Engineer: The target is a cyclic diguanosine monophosphate-binding protein from Oceanospirillales.

Target sequence: MEDTRRFTRLPVTLNASLVFPDQTIDGEVHDLSLKGALMLCFSAAIPPDWRGHDGMLNLELNDGELALTMLVRIAHVEDHYTGLEFLEMGIDTISHLRRLVELNLGAEDVLQRELGMLWDNRN

Starting binder: GELERREKIIKRGVEQYKKVGEEFLEAMRAAGIPEEEVEAAREELKKAAEEFVKNARQPGVTAKEAFVMSVKLMAPLLLGLRAAKQLAAAQ

Predicted complex (target, then binder):
Amino acid sequence: MEDTRRFTRLPVTLNASLVFPDQTIDGEVHDLSLKGALMLCFSAAIPPDWRGHDGMLNLELNDGELALTMLVRIAHVEDHYTGLEFLEMGIDTISHLRRLVELNLGAEDVLQRELGMLWDNRN
Amino acid sequence: GELERREKIIKRGVEQYKKVGEEFLEAMRAAGIPEEEVEAAREELKKAAEEFVKNARQPGVTAKEAFVMSVKLMAPLLLGLRAAKQLAAAQ
Repeated sequence: MEDTRRFTRLPVTLNASLVFPDQTIDGEVHDLSLKGALMLCFSAAIPPDWRGHDGMLNLELNDGELALTMLVRIAHVEDHYTGLEFLEMGIDTISHLRRLVELNLGAEDVLQRELGMLWDNRN
Repeated sequence: GELERREKIIKRGVEQYKKVGEEFLEAMRAAGIPEEEVEAAREELKKAAEEFVKNARQPGVTAKEAFVMSVKLMAPLLLGLRAAKQLAAAQ
């Protein structure tokens, strides 16, 4: 029963930043689930030997009105794509993440994303 | 403008930090940590939040920089929360 693959694959395009003590890397999350995210890093690839290191992921929703902040671990790196495992977050953050993943699997949300209107130009 | 956005970020950061801070303190108690140490941890959380506010309000700090500071404030707290949960589970 997959369902649906939890969604697995919620294909998204969410502004994101990955924060380490000495640097911040901006990018976009392109796949999102309750267990992790796949992030395209814009300016620099994460070095492959950082696999297993922890950092902080911030996901921006609603033009910055809502930010989801969580502790993550770098699970894998291929070029500018970085797979992130979610390690810890506050209760408010997990509640929003669940809502984002579950509600954004609805048919209406899929249509809005395909039309390019999901978060910026909704009428 | 920019200063208003920065203040929103600071207030939200403190609010979220305090909420997660209470989760951490409760996880410490669930792990069997004595109340004296829980109170000491509460004081350290308070000092960290105060230092964050002071630093984020310095002249020249942008809203984006204040936001990054708030993320950095949260990092050790989430590491601590995870550790406390693991300790409680290991009994």

Analyst: Every structure and binding outcome here is a computed prediction, not a measurement.

Engineer: Leu78, in the binder's third helix, rests against target Met56, Met70, Leu71, Glu88 and Met89. Would Leu78Ala outcompete the starting sequence?

Analyst: No, it is predicted to lose heavily, with no reliable binding pose. Alanine probably leaves a largely hydrophobic patch unfilled.

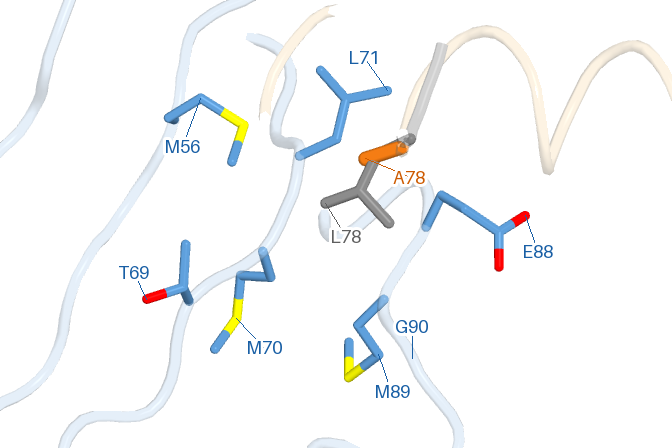
Leu78Ala overlaid near target Met56, Leu71 and Met89, with the old side chain gray, the new one orange and target residues blue. Dashes in these pictures mark polar contacts in a single prediction; the discussion ignores those that don't recur across predictions.

Engineer: Binder Leu81 leans on target Glu88. Verdict on Leu81His?

Analyst: Highly detrimental, as modelled, and the placement becomes uncertain. A rigid, polar ring may fit worse than leucine, though that lone contact hardly explains so large a loss.

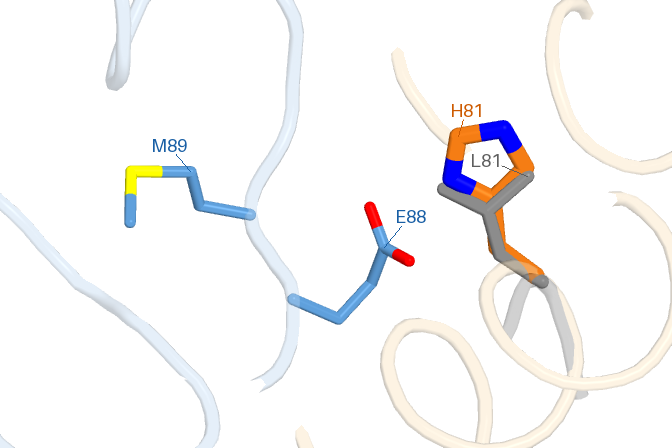
Leu81His overlaid beside target Glu88 and Met89.

Engineer: The next candidate combines Phe67Met, Leu81Phe and Arg82Gln. Phe67 touches target Asn58. Leu81 and Arg82 both meet target Glu88, and Arg82 hydrogen-bonds to the target backbone at Leu87. A weaker or stronger partner?

Analyst: Much weaker, the prediction suggests. The binder relocates: Met67 meets target Glu114 and Met117, Phe81 target Val101 and Asn104, and Gln82 target Leu61. No single mutation can be blamed.

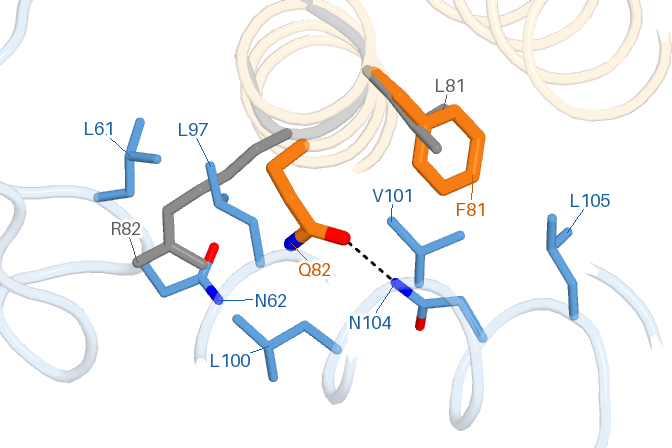
Arg82Gln and Leu81Phe with target Leu61, Val101 and Asn104.

Engineer: Take Glu23Met, Ala75Trp and Leu78Tyr. Glu23, in the first helix, lies against target Gly90 and Ile91, while Ala75 and Leu78 share target Met56. How would engagement change?

Analyst: It is predicted to weaken sharply, leaving no dependable pose. Two larger rings might crowd each other, or losing Glu23 might be enough.

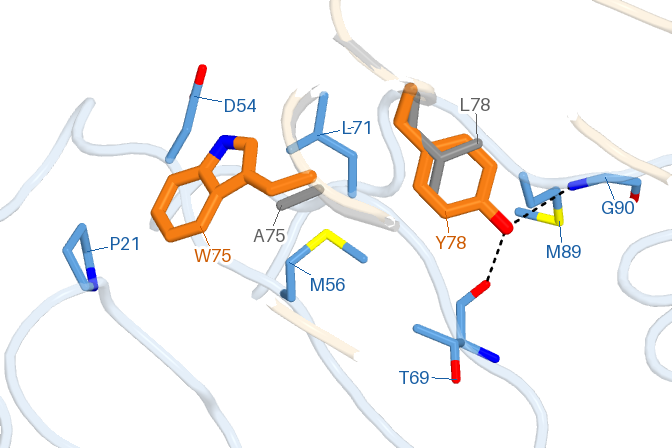
Leu78Tyr and Ala75Trp around target Met56 and Leu71.

Engineer: Binder Lys85 forms a salt bridge with target Glu88. Where does Lys85Phe stand against the parent sequence, the best so far?

Analyst: Far behind in the predictions, without a settled pose. Phenylalanine cannot pair with the carboxylate, which likely explains the loss.

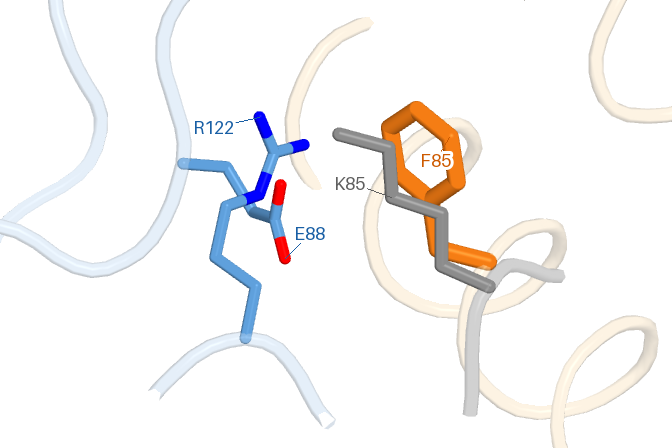
Lys85Phe with target Glu88 and Arg122.

Engineer: Besides packing there, binder Glu23 hydrogen-bonds to the backbone of target Ile91. Would Glu23Phe alone outcompete the parent sequence?

Analyst: No, it is expected to lose badly, and no convincing complex emerges. An exposed backbone amide probably needs an acceptor, which neither phenylalanine nor the earlier methionine supplies well.

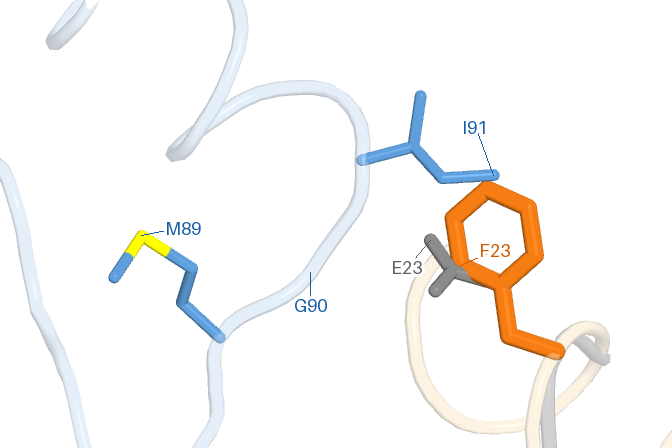
Glu23Phe overlaid near target Gly90 and Ile91.

Engineer: Binder Val71 sits on target Val19 and Met56, both in strands. Verdict on Val71Leu?

Analyst: Severely detrimental by prediction, with no trustworthy pose. Leucine is equally nonpolar but longer, so space may be tight.

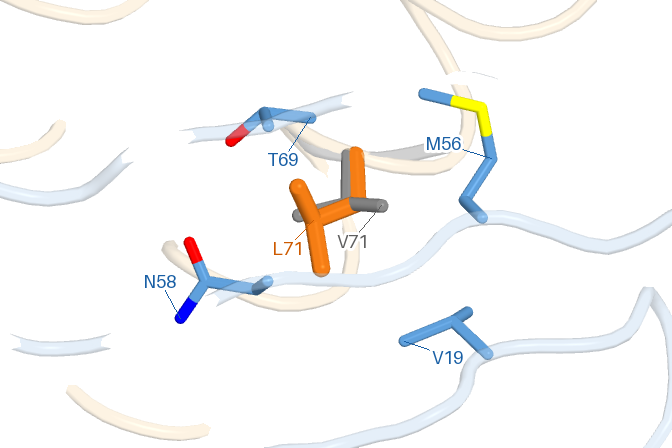
Val71Leu overlaid against target Val19 and Met56.

Engineer: At that same contact, is Val71Thr a weaker or stronger partner?

Analyst: Stronger, as modelled, and it becomes the parent sequence. Thr71 keeps both contacts and hydrogen-bonds to target Asn58. Its valine-like shape probably preserves the fit while the hydroxyl reaches a polar neighbor.

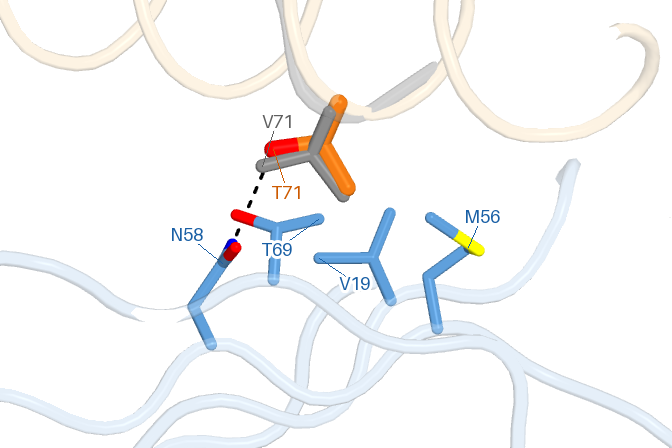
Val71Thr among target Val19, Met56 and Asn58.

Engineer: Back at the salt bridge with target Glu88, how would Lys85Ile change engagement?

Analyst: The predicted weakening is large, and the pose is unresolved. Aromatic and aliphatic replacements both fare poorly, pointing to the positive charge.

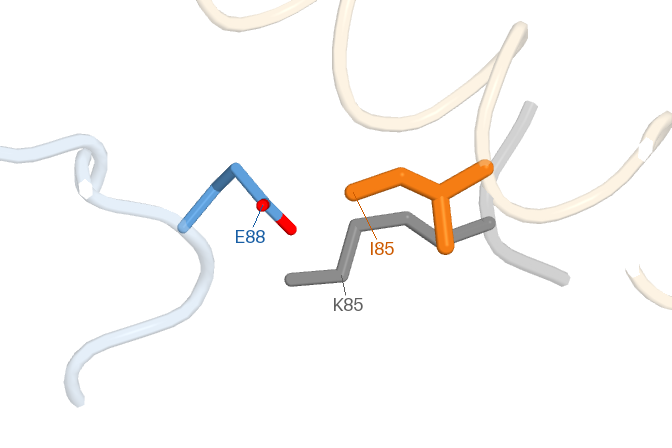
Lys85Ile beside target Glu88.

Engineer: Now Lys64Arg, Lys72Leu and Arg82Phe. Lys64 pairs with target Asp26, Lys72 touches target Val19 and bonds to the Pro21 backbone, and Arg82 bonds to the target's Leu87 backbone. Where does this candidate stand?

Analyst: It is computed to fall far behind, lacking a reliable placement. Losing two side chains that donate hydrogen bonds to the backbone is a plausible cause, but none of the mutations is isolated.

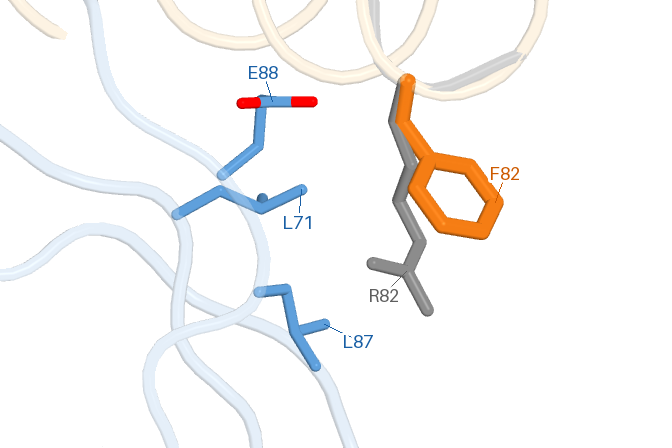
Arg82Phe overlaid near target Leu87 and Glu88.

Engineer: Consider Thr71Asn, Leu81Tyr and Arg82Glu. Thr71 contacts target Val19, Met56 and Asn58, and the other two meet target Glu88. Would this outcompete the parent sequence?

Analyst: No, a heavy loss is predicted, and the binder moves elsewhere. Asn71 touches target Ile94 and bonds to Arg98, Tyr81 meets target Val101, and Glu82 target Leu100. Repulsion between binder Glu82 and target Glu88 may disfavor the original site, though the other mutations could contribute.

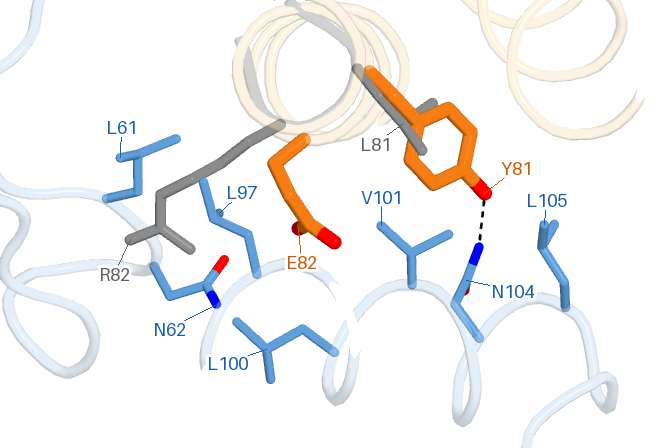
Arg82Glu and Leu81Tyr with target Leu100 and Val101.

Engineer: Binder Ala75 touches only target Met56. Verdict on Ala75Phe?

Analyst: Beneficial, the prediction says, so it joins Thr71 in the parent sequence. The ring spans target Pro21, Gly55, Met56 and Leu71, although binder Leu78 loses contact with target Glu88. It likely covers nonpolar surface that alanine left open.

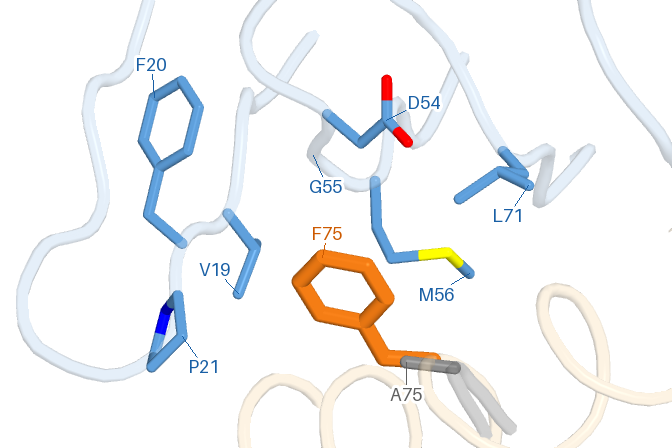
Ala75Phe among target Pro21, Gly55, Met56 and Leu71.

Engineer: Next come Phe67Glu, Thr71Val and Leu79Lys. Phe67 rests on target Asn58 and Ala67, Thr71 bonds to that same Asn58, and Leu79 touches target Leu71. Weaker or stronger?

Analyst: Stronger in the predictions, and all three carry forward. Glu67 hydrogen-bonds to target Asn58 despite the like charge of target Glu60 nearby. Val71 packs against target Val19, Met56, Asn58 and Thr69, Lys79 keeps the Leu71 contact, and binder Lys64 gains a bond to target Ser17. Glutamate may take over threonine's polar role, but the credit belongs to the combination.

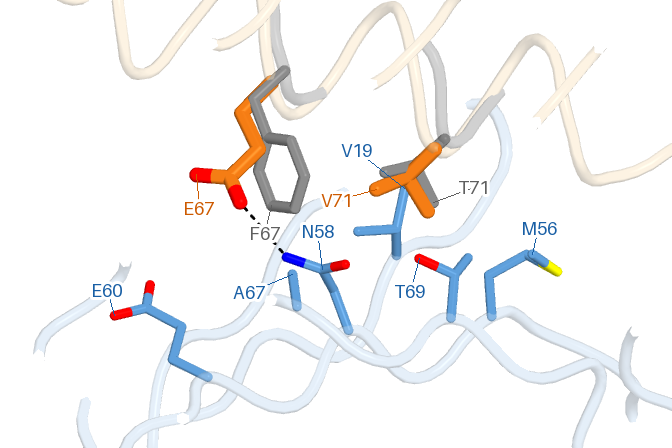
Thr71Val and Phe67Glu near target Val19, Met56, Asn58 and Glu60.

Engineer: How would Gln16Asn, Phe75Tyr and Lys85Arg change engagement? Gln16 grazes target Thr69 and Thr93, Phe75 covers the patch around target Met56, and Lys85 pairs with target Glu88.

Analyst: Predicted engagement is about unchanged, so the parent sequence stays. Asn16 has no lasting contact, and Arg85 keeps the salt bridge. Tyr75 retains target Met56 and Leu71 but trades Pro21 and Gly55 for a hydrogen bond to Asp54, which also pairs with binder Lys79. Preserving the ring and the charge probably preserves what matters.

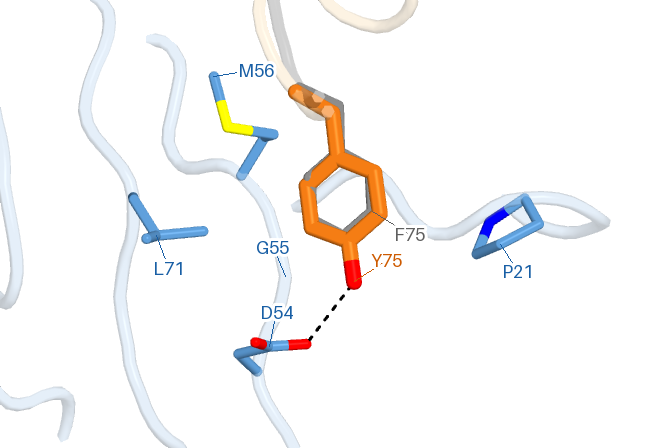
Phe75Tyr with target Asp54, Met56 and Leu71.

Engineer: Take Lys8Arg, Val71Tyr and Arg82Glu. Lys8 has no stable contact, Val71 nestles against the target's strands, and Arg82 holds the target's Leu87 backbone. Where does this stand?

Analyst: Far behind, as computed. Arg8 remains unengaged, and Glu82 touches target Glu88 without the backbone bond. Tyr71 touches target Val19 and bonds to Asn58 but loses Met56 and Thr69. Binder Met74 picks up target Met56, while binder Lys64 and Glu67 lose their bonds to target Ser17 and Asn58. Both crowding and charge repulsion are plausible.

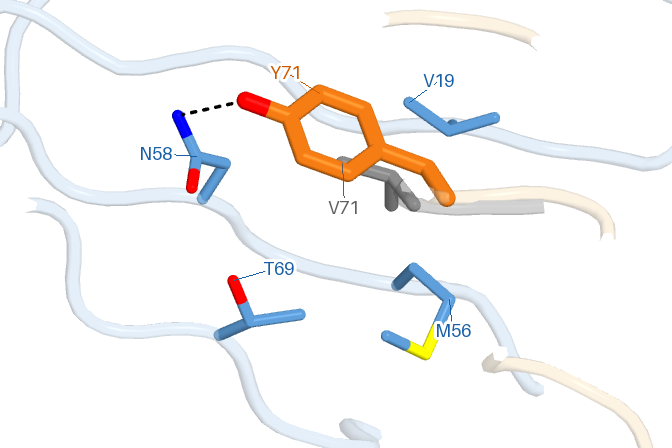
Val71Tyr among target Val19, Met56, Asn58 and Thr69.

Engineer: Arg12, in the binder's first helix, hydrogen-bonds to the target backbone at Gly64 and Glu65. Would Arg12Lys outcompete the parent sequence?

Analyst: Plausibly not; the predictions are evenly matched, and it is not kept. Lysine bonds only to target Glu65, suggesting the other bond adds little.

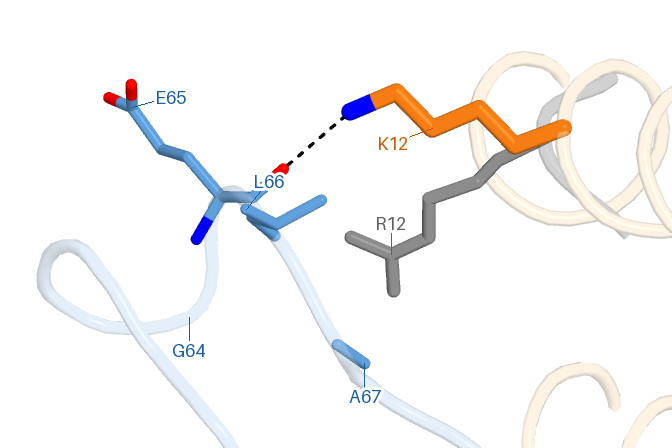
Arg12Lys beside target Gly64 and Glu65.

Engineer: Binder Arg82 contacts target Leu87 and Glu88, but also lies near positively charged target Arg73. Verdict on Arg82His?

Analyst: Neutral by prediction, so arginine stays. Histidine keeps the Leu87 backbone bond, adds a hydrogen bond to target Glu88 and avoids the like-charge pairing. A suitably placed donor may matter more than a full charge.

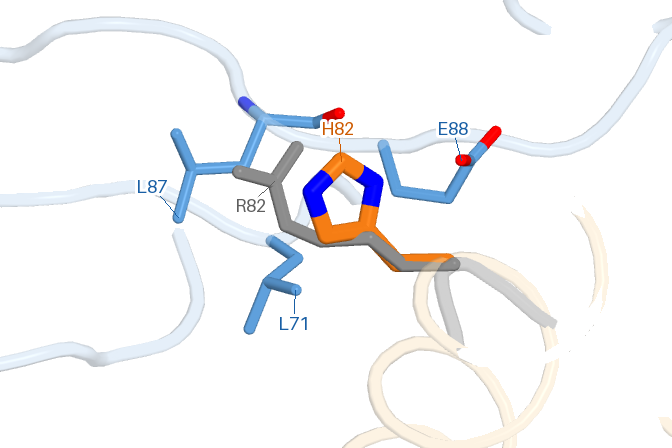
Arg82His with target Leu87 and Glu88.

Engineer: Returning to the backbone bonds with target Gly64 and Glu65, is Arg12Ala a weaker or stronger partner?

Analyst: Apparently neither, as modelled, and the parent sequence stands. Alanine makes no persistent contact, so those bonds seem dispensable.

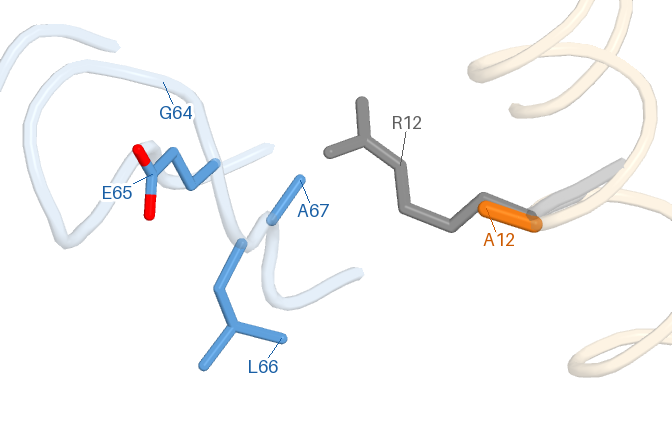
Arg12Ala near target Gly64 and Glu65.

Engineer: Which design is best overall?

Analyst: The one carrying Phe67Glu, Ala75Phe and Leu79Lys, with position 71 back at valine. It has a confidently modelled interface and is predicted to bind far better than the start.

Final binder: GELERREKIIKRGVEQYKKVGEEFLEAMRAAGIPEEEVEAAREELKKAAEEFVKNARQPGVTAKEAEVMSVKLMFPLLKGLRAAKQLAAAQ

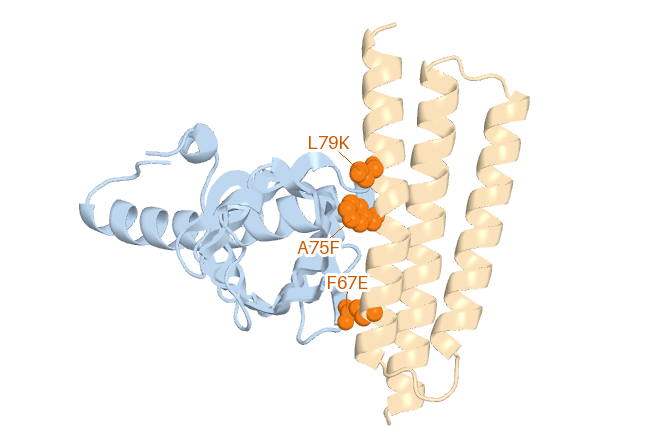
The final complex, target pale blue and binder pale orange, with side chains that differ from the start as orange spheres.

Engineer: What does this target want from a binder?

Analyst: The predictions favor a third helix fitted to the nonpolar surface around target Val19, Met56 and Leu71. On the binder, that means small, branched valine or threonine at 71, phenylalanine or probably tyrosine at 75, and leucine at 78, with Leu81 retained beside target Glu88.

Around that core, they favor binder Glu23 for the target's Ile91 backbone, a hydrogen-bonding partner for target Asn58 at 67 or 71, arginine or histidine at 82 for the Leu87 backbone, and a positive charge at 85 for target Glu88. Binder Lys19, Lys64 and Lys72 also make polar contacts, to target Asp92, Asp26 and Pro21 respectively, but none is varied alone. Position 12 appears tolerant.

They disfavor enlarging binder position 71, trimming 78 to alanine and putting hydrophobic side chains at 23 or 85. An acid at 82 also looks unfavorable, though it appears only alongside other mutations.